# A helical minibinder against a DUF3870 domain

A phenylalanine side chain projects from a strand of the DUF3870 domain-containing protein from Bacillales. With a nearby methionine, it forms a hydrophobic patch among polar and charged residues, and an 84-residue minibinder is modelled against this site. Every structure here is computed, and every binding outcome is inferred from those models rather than measured.

Target sequence: MTNVPLPRYTDDAYILATGFAQLPKGTPLTDSQKMFACSLVMDSRTDLVVDASFTFLMGLNEEFIRGLVIGAYLPAEWEKLQATIRKRALVPTQGTVLQALRSALDRYLEGKQQV

Starting binder: SARMTGLIADALFDIGLVALKVPSTPGADDVMDLFFDIYNSPTPTVAQVKDLYEKAEKVVEVSGDKDLLALHRRQKAAFFKGVN

This is the structural model for those sequences.
Amino acid sequence: MTNVPLPRYTDDAYILATGFAQLPKGTPLTDSQKMFACSLVMDSRTDLVVDASFTFLMGLNEEFIRGLVIGAYLPAEWEKLQATIRKRALVPTQGTVLQALRSALDRYLEGKQQV
Amino acid sequence: SARMTGLIADALFDIGLVALKVPSTPGADDVMDLFFDIYNSPTPTVAQVKDLYEKAEKVVEVSGDKDLLALHRRQKAAFFKGVN
Repeated sequence: MTNVPLPRYTDDAYILATGFAQLPKGTPLTDSQKMFACSLVMDSRTDLVVDASFTFLMGLNEEFIRGLVIGAYLPAEWEKLQATIRKRALVPTQGTVLQALRSALDRYLEGKQQV
Repeated sequence: SARMTGLIADALFDIGLVALKVPSTPGADDVMDLFFDIYNSPTPTVAQVKDLYEKAEKVVEVSGDKDLLALHRRQKAAFFKGVN
């Protein structure tokens, strides 16, 4: 039996938030996937993105976008991150990726305020 | 209220994950459209989420995925109980 990873993100300050976005209809991608999801693990003390996951079909795409997102401070660096993704992630679903990412961030911000 | 907003957000997360698992099932497109109508709404309501749960359940039934159906029904029951 391979070791099961130890529990991560056990600090009470870490918050998981997930956002969804709809993929454009009538494209080859929508035959295999109609919805895109992004999860963020945030350190609520600093607004640091500690980890991220994306429902890309290709693992290379996920690894690349994770590398842009992890280590960002959000929402403070949102515009910078968005510009970086637009410049460097030349993928057909770029707009959907940004929508899901923003949705996850908005969910985090709503959950942090608790009003 | 903050409690009701939280219950709606949790339900939408659960239904979104279910929807990811049945994208090719007949009826899934209509469920996806309804999901995003509610998800993107500034004022989602309990009634809308209940309707979404019922419609998503029908798609999961058609999919033939018994484990997913059991999960979905447990999540639906928890939501219906929590909002009453």

The binder presents its first and second helices to the surface around target Phe20 and Met35. Each trial makes a change to the parent, the best design so far, and is judged against it. A change is carried forward only where stated.

## The second helix

In trial 1, changing phenylalanine 36 to isoleucine is predicted to be damaging. The parent's ring lies across target Phe20, Ala21, Gln22 and Met35, whereas the variant cannot be placed reliably. A smaller, branched side chain probably cannot cover the same surface.

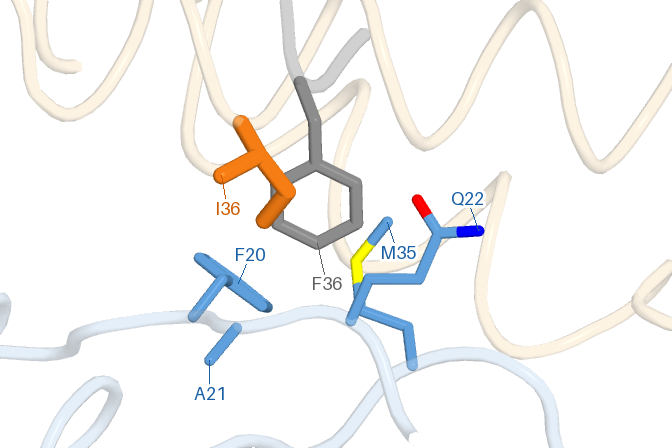
Phenylalanine 36 (gray) to isoleucine (orange), with target Phe20, Ala21, Gln22 and Met35 in blue. Throughout, dashed lines are the polar contacts of just the one model drawn; the text counts only contacts that most of the models share.

Trial 2, tyrosine 39 to histidine, is computed to be unfavorable. Tyrosine touches target Gly19, Phe20 and Ser103 and hydrogen-bonds to Ser103 and the Phe20 backbone. Histidine leaves the binding mode uncertain, perhaps because it is too short to reach those partners.

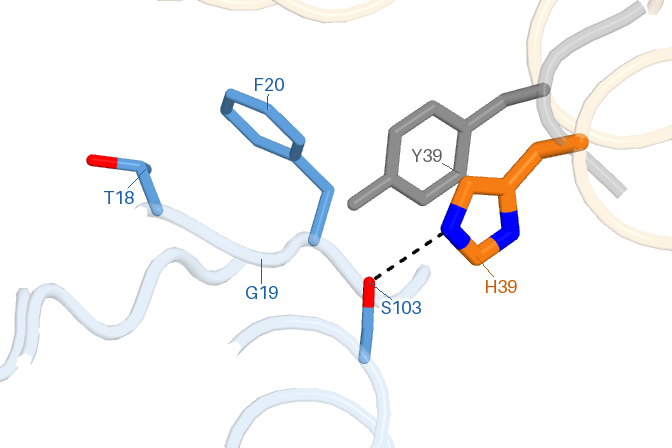
Tyrosine 39 to histidine, beside target Gly19, Phe20 and Ser103.

Changing tyrosine 39 to phenylalanine in trial 3 is also predicted to be damaging. Only the hydroxyl is removed, yet no dependable complex emerges. This suggests that the hydrogen bonds to target Phe20 and Ser103 matter in their own right.

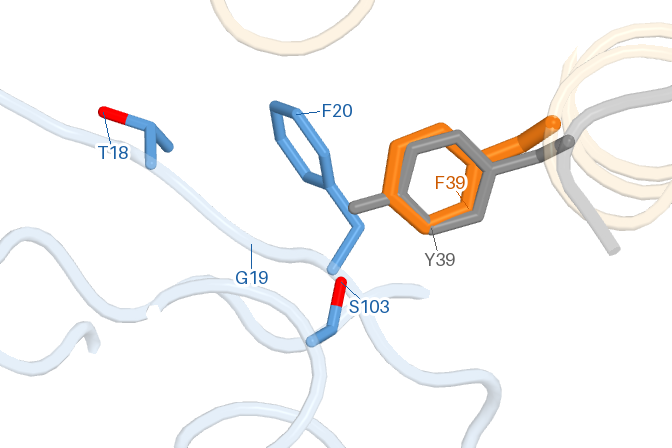
Tyrosine 39 to phenylalanine, beside target Gly19, Phe20 and Ser103.

Trial 4, methionine 32 to isoleucine, is predicted to be advantageous and supplies the new parent. Isoleucine keeps methionine's contact with target Met35 and also meets Lys34. The benefit may come from that addition, since lysine has a hydrocarbon stem suited to packing.

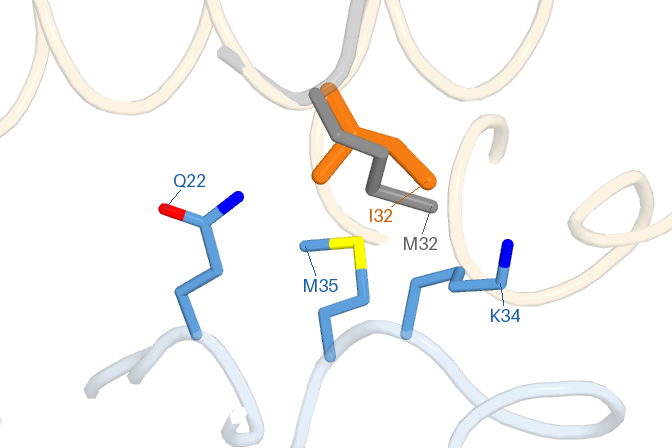
Methionine 32 to isoleucine, with target Gln22, Lys34 and Met35.

In trial 5, isoleucine 32 to serine is predicted to be tolerated, without improvement, so isoleucine stays. Serine retains target Lys34 but loses Met35. Elsewhere, binder Asp10 gains a salt bridge to target Arg107 and binder Pro23 meets target Gln33, which may compensate.

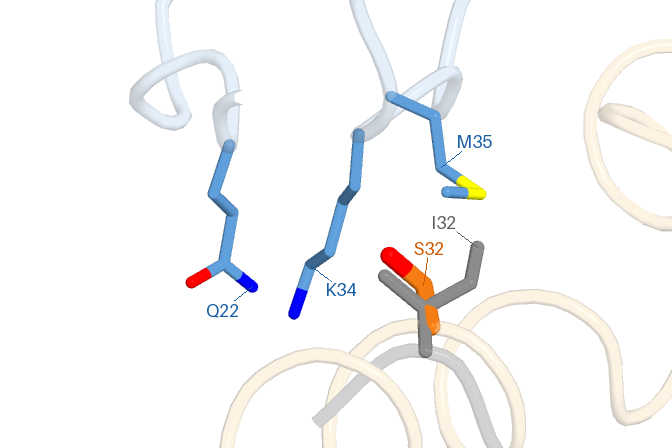
Isoleucine 32 to serine, with target Gln22, Lys34 and Met35.

## Across the paired helices

Trial 6 changes glycine 16 to tyrosine and is computed to be unfavorable. This first-helix glycine only grazes target Phe20 and Met35, and the tyrosine variant has no well-defined placement. Sparse contact need not mean that there is room for a ring.

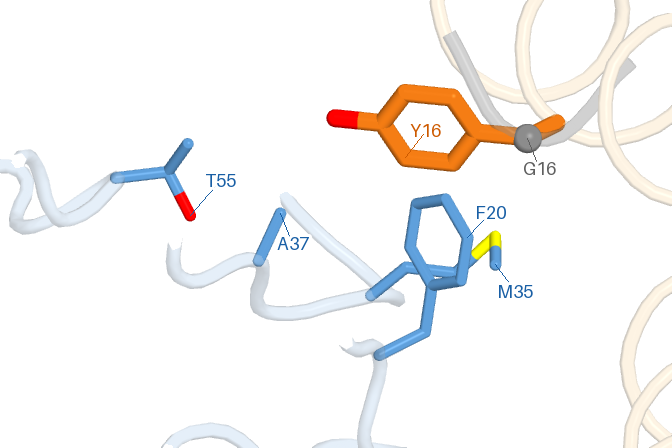
Glycine 16 to tyrosine, among target Phe20, Met35, Ala37 and Thr55.

Aspartate 29 to asparagine, in trial 7, is computed to be neutral. The uncharged amide still touches target Lys34 but gives up the salt bridge, while binder Asp10 gains one with target Arg107. Either the original ion pair contributes little or the new one offsets its loss.

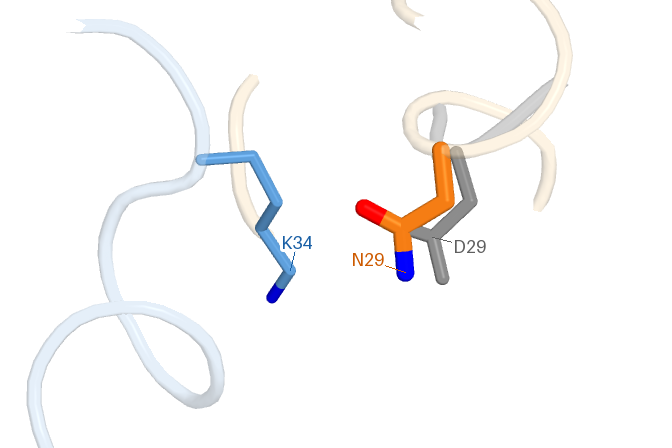
Aspartate 29 to asparagine, next to target Lys34.

In trial 8, tyrosine 39 to leucine is predicted to be damaging. The variant's position on the target is unresolved. Leucine is hydrophobic, but it has neither the flat ring that meets target Gly19 and Phe20 nor a hydroxyl for Ser103.

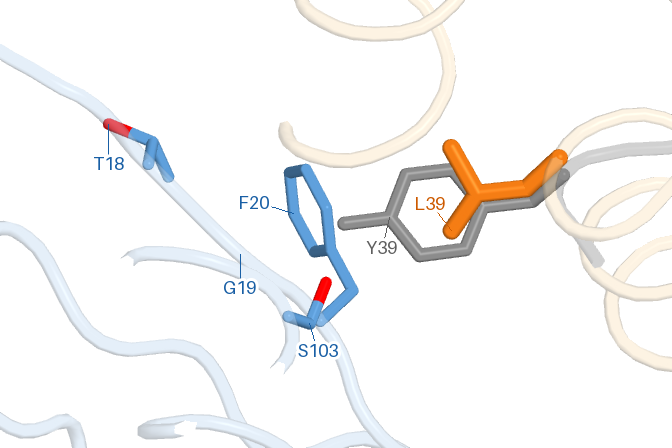
Tyrosine 39 to leucine, beside target Gly19, Phe20 and Ser103.

Trial 9, phenylalanine 35 to glutamine, is predicted to be severely damaging. The parent's ring rests against target Phe20 and Met35, and without it the model finds no convincing arrangement. A polar amide is probably a poor partner for these nonpolar side chains.

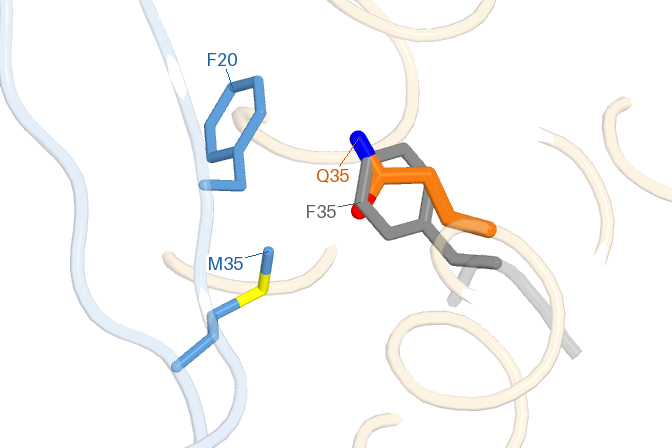
Phenylalanine 35 to glutamine, overlaid on the parent's pose, with target Phe20 and Met35.

Changing phenylalanine 36 to tryptophan in trial 10 is computed to be unfavorable. The parent's fit against target Phe20, Ala21, Gln22 and Met35 gives way to an uncertain complex. Aromatic character alone seems insufficient, and the larger indole may be hard to accommodate.

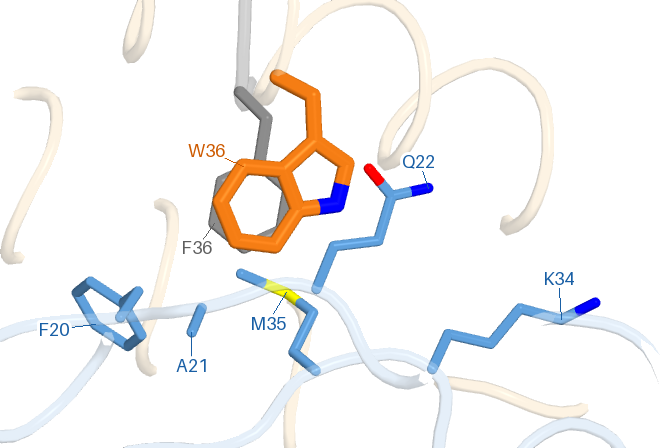
Phenylalanine 36 to tryptophan, with target Phe20, Ala21, Gln22 and Met35.

In trial 11, glycine 16 to valine is computed to be strongly unfavorable. Glycine sits just within reach of target Phe20 and Met35, and valine, like tyrosine, yields no trustworthy pose. Added bulk here probably obstructs the helix's approach or the binder's own packing.

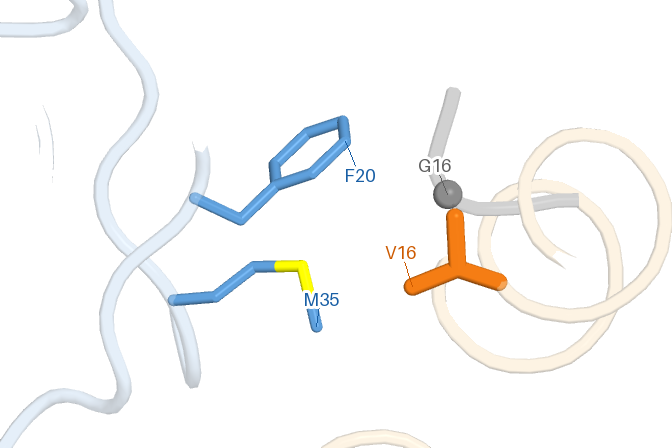
Glycine 16 to valine, near target Phe20 and Met35.

Trial 12 takes tyrosine 39 to threonine and is predicted to be damaging. The variant cannot be positioned with confidence. Threonine has a hydroxyl, but presumably holds it too close to the helix to reach target Ser103 and the Phe20 backbone.

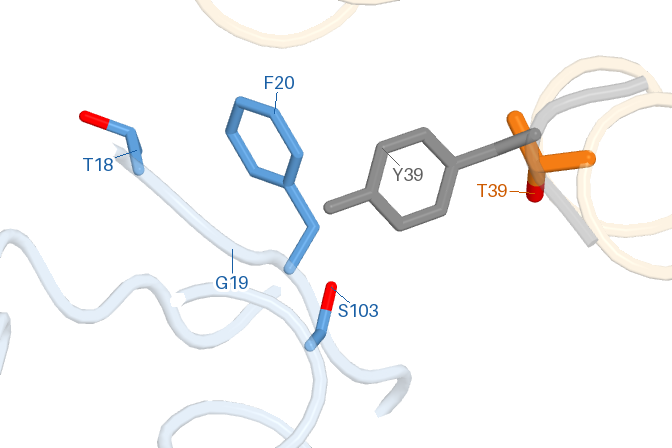
Tyrosine 39 to threonine, beside target Gly19, Phe20 and Ser103.

## The end of the first helix and the loop

Alanine 19 to phenylalanine, in trial 13, is predicted to be tolerated but no better, so alanine remains. Either side chain touches target Met35, and binder Leu20 now also reaches target Phe20. There appears to be room for a ring, though the extra contact brings no evident gain.

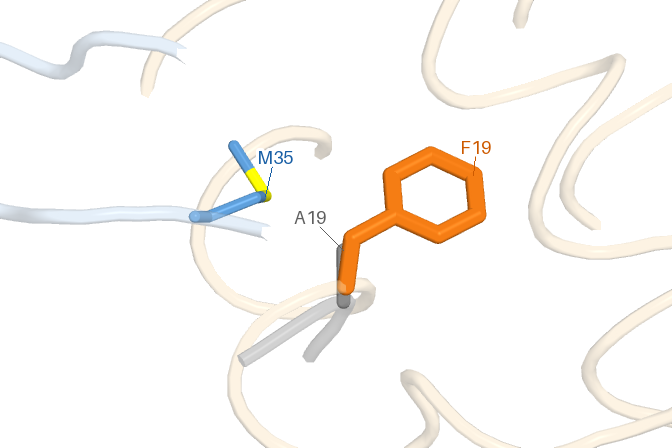
Alanine 19 to phenylalanine, next to target Met35.

In trial 14, proline 23 to glutamine is predicted to be highly advantageous, and the variant becomes the parent. Proline merely brushes target Ser32 and Lys34. Glutamine lies against target Gln33 and hydrogen-bonds to the backbone of Lys34 and Met35, while the salt bridge from binder Asp10 to target Arg107 also forms. Unlike proline, glutamine can donate hydrogen bonds as well as accept them, which plausibly fastens the loop to the target's exposed main chain.

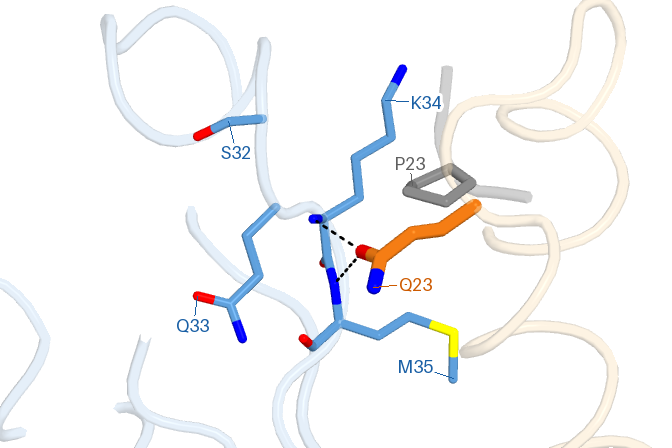
Proline 23 to glutamine, with target Ser32, Gln33, Lys34 and Met35.

## The target's strands and their polar rim

Trial 15, aspartate 33 to histidine, is computed to be unfavorable. Aspartate hydrogen-bonds to target Gln22 and forms a salt bridge with Lys25, whereas histidine keeps only a glancing contact with Gln22. The compact, negative carboxylate seems better matched to this amide and positive charge.

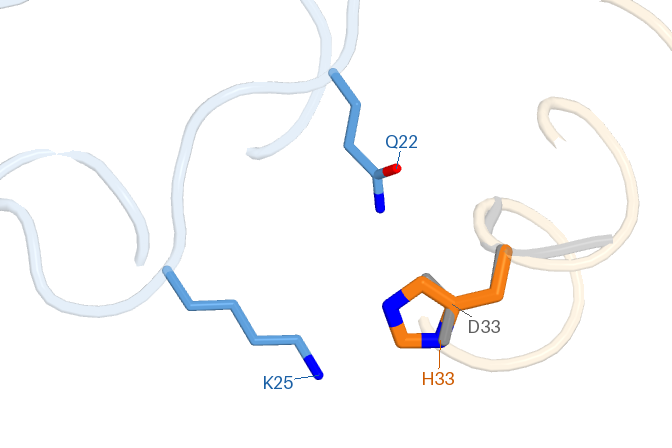
Aspartate 33 to histidine, with target Gln22 and Lys25.

Changing phenylalanine 35 to valine in trial 16 is predicted to be severely damaging. Valine loses target Met35 and scarcely reaches Phe20, and the binder shifts. Its Phe13 gains target Gly19 and Ala37, its Leu17 moves from target Phe20 to Met35, and its Ala19 and Gln23 lose their packing against target Met35 and Gln33, respectively. Together with the glutamine result, this suggests that a large nonpolar side chain here seats the binder.

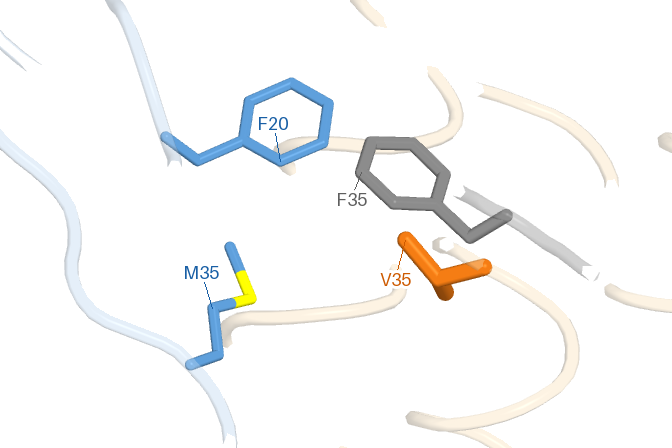
Phenylalanine 35 to valine, with target Phe20 and Met35.

In trial 17, phenylalanine 13 to threonine is computed to be favorable and is carried forward. The parent's ring contacts target Thr18, while threonine only skims Thr18 and Phe20. Elsewhere, binder Ala9 settles against target Arg107, and binder Tyr39 against target Ser103. The local contacts do not explain the gain, but a smaller residue may let its neighbors fit more closely.

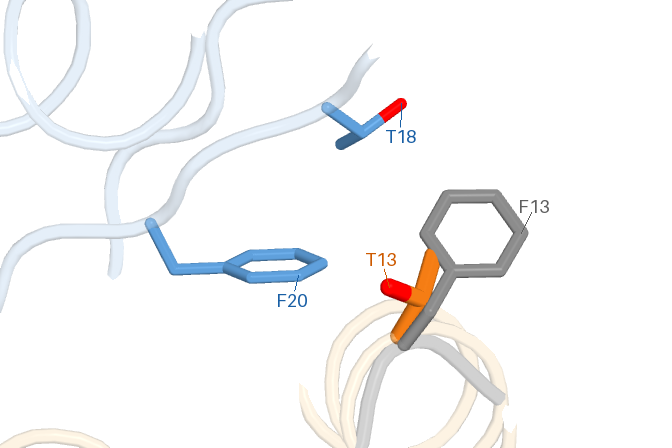
Phenylalanine 13 to threonine, near target Thr18 and Phe20.

Trial 18 applies phenylalanine 36 to tryptophan to this new parent and is again predicted to be damaging. Tryptophan keeps target Phe20, Ala21, Gln22 and Met35 and adds a hydrogen bond to Gln22. However, binder Asp33 loses its own hydrogen bond to that glutamine, binder Ile32 loses contact with it, and binder Tyr39 no longer packs against target Ser103. The new bond apparently comes at too great a cost.

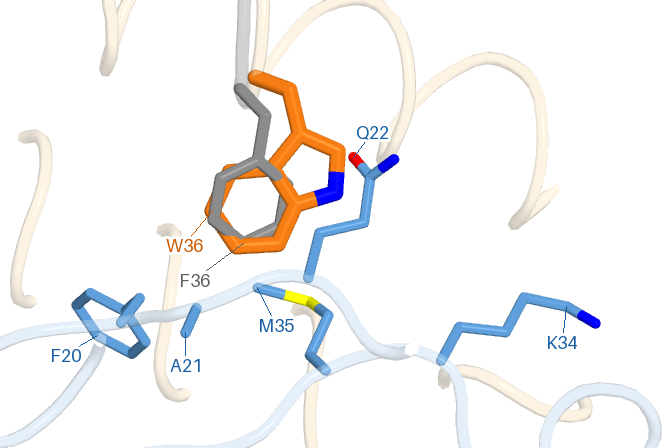
Phenylalanine 36 to tryptophan, among target Phe20, Ala21, Gln22, Lys34 and Met35.

Phenylalanine 36 to aspartate, in trial 19, is computed to be strongly unfavorable. The ring's broad footprint shrinks to a marginal contact with target Gln22, and binder Tyr39 loses its hydrogen bond to target Ser103. A short, charged side chain probably leaves the hydrophobic surface uncovered and is itself costly to bury.

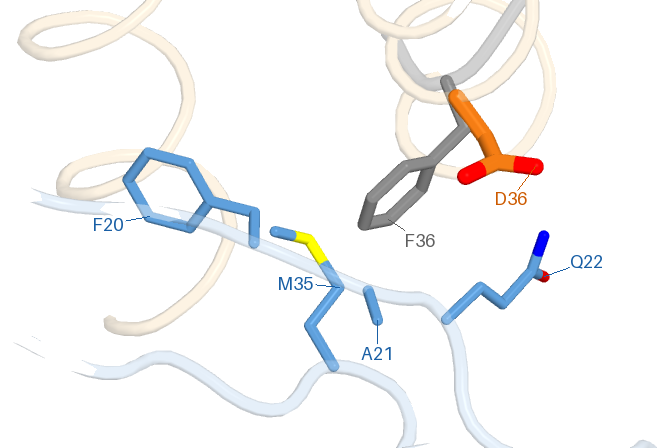
Phenylalanine 36 to aspartate, with target Phe20, Ala21, Gln22 and Met35.

## The whole interface

The best design is the variant from trial 17, which combines methionine 32 to isoleucine, proline 23 to glutamine and phenylalanine 13 to threonine. It is predicted to be far better than the start, and its interface is modelled with confidence.

Final binder: SARMTGLIADALTDIGLVALKVQSTPGADDVIDLFFDIYNSPTPTVAQVKDLYEKAEKVVEVSGDKDLLALHRRQKAAFFKGVN

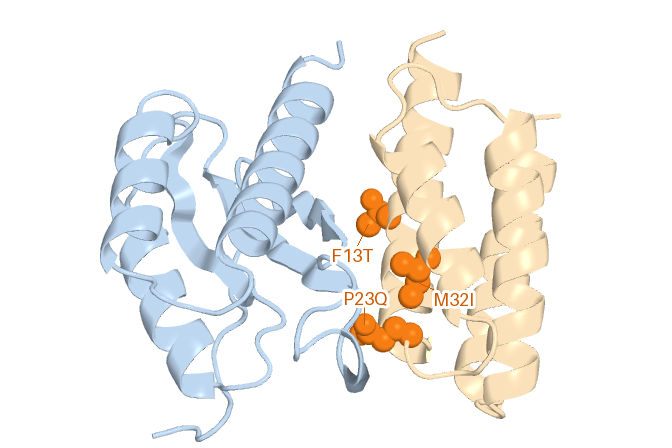
The final complex, with the target pale blue, the binder pale orange and the side chains that differ from the start as orange spheres.

The predictions favor an aromatic core on the binder's second helix: Phe35 and Phe36 over target Phe20 and Met35, and Tyr39 hydrogen-bonded to target Ser103 and the Phe20 backbone. Around this core, they favor binder Gln23 against the backbone of target Lys34 and Met35, and binder Asp33 paired with target Gln22 and Lys25.

Elsewhere on the binder, the models prefer threonine to phenylalanine at position 13 and isoleucine to methionine at 32, where serine does about as well as isoleucine. They accept phenylalanine at 19 and asparagine at 29 without benefit. They disfavor bulk at Gly16, smaller or polar replacements for the core phenylalanines, tryptophan at 36, and every tested substitute for Tyr39.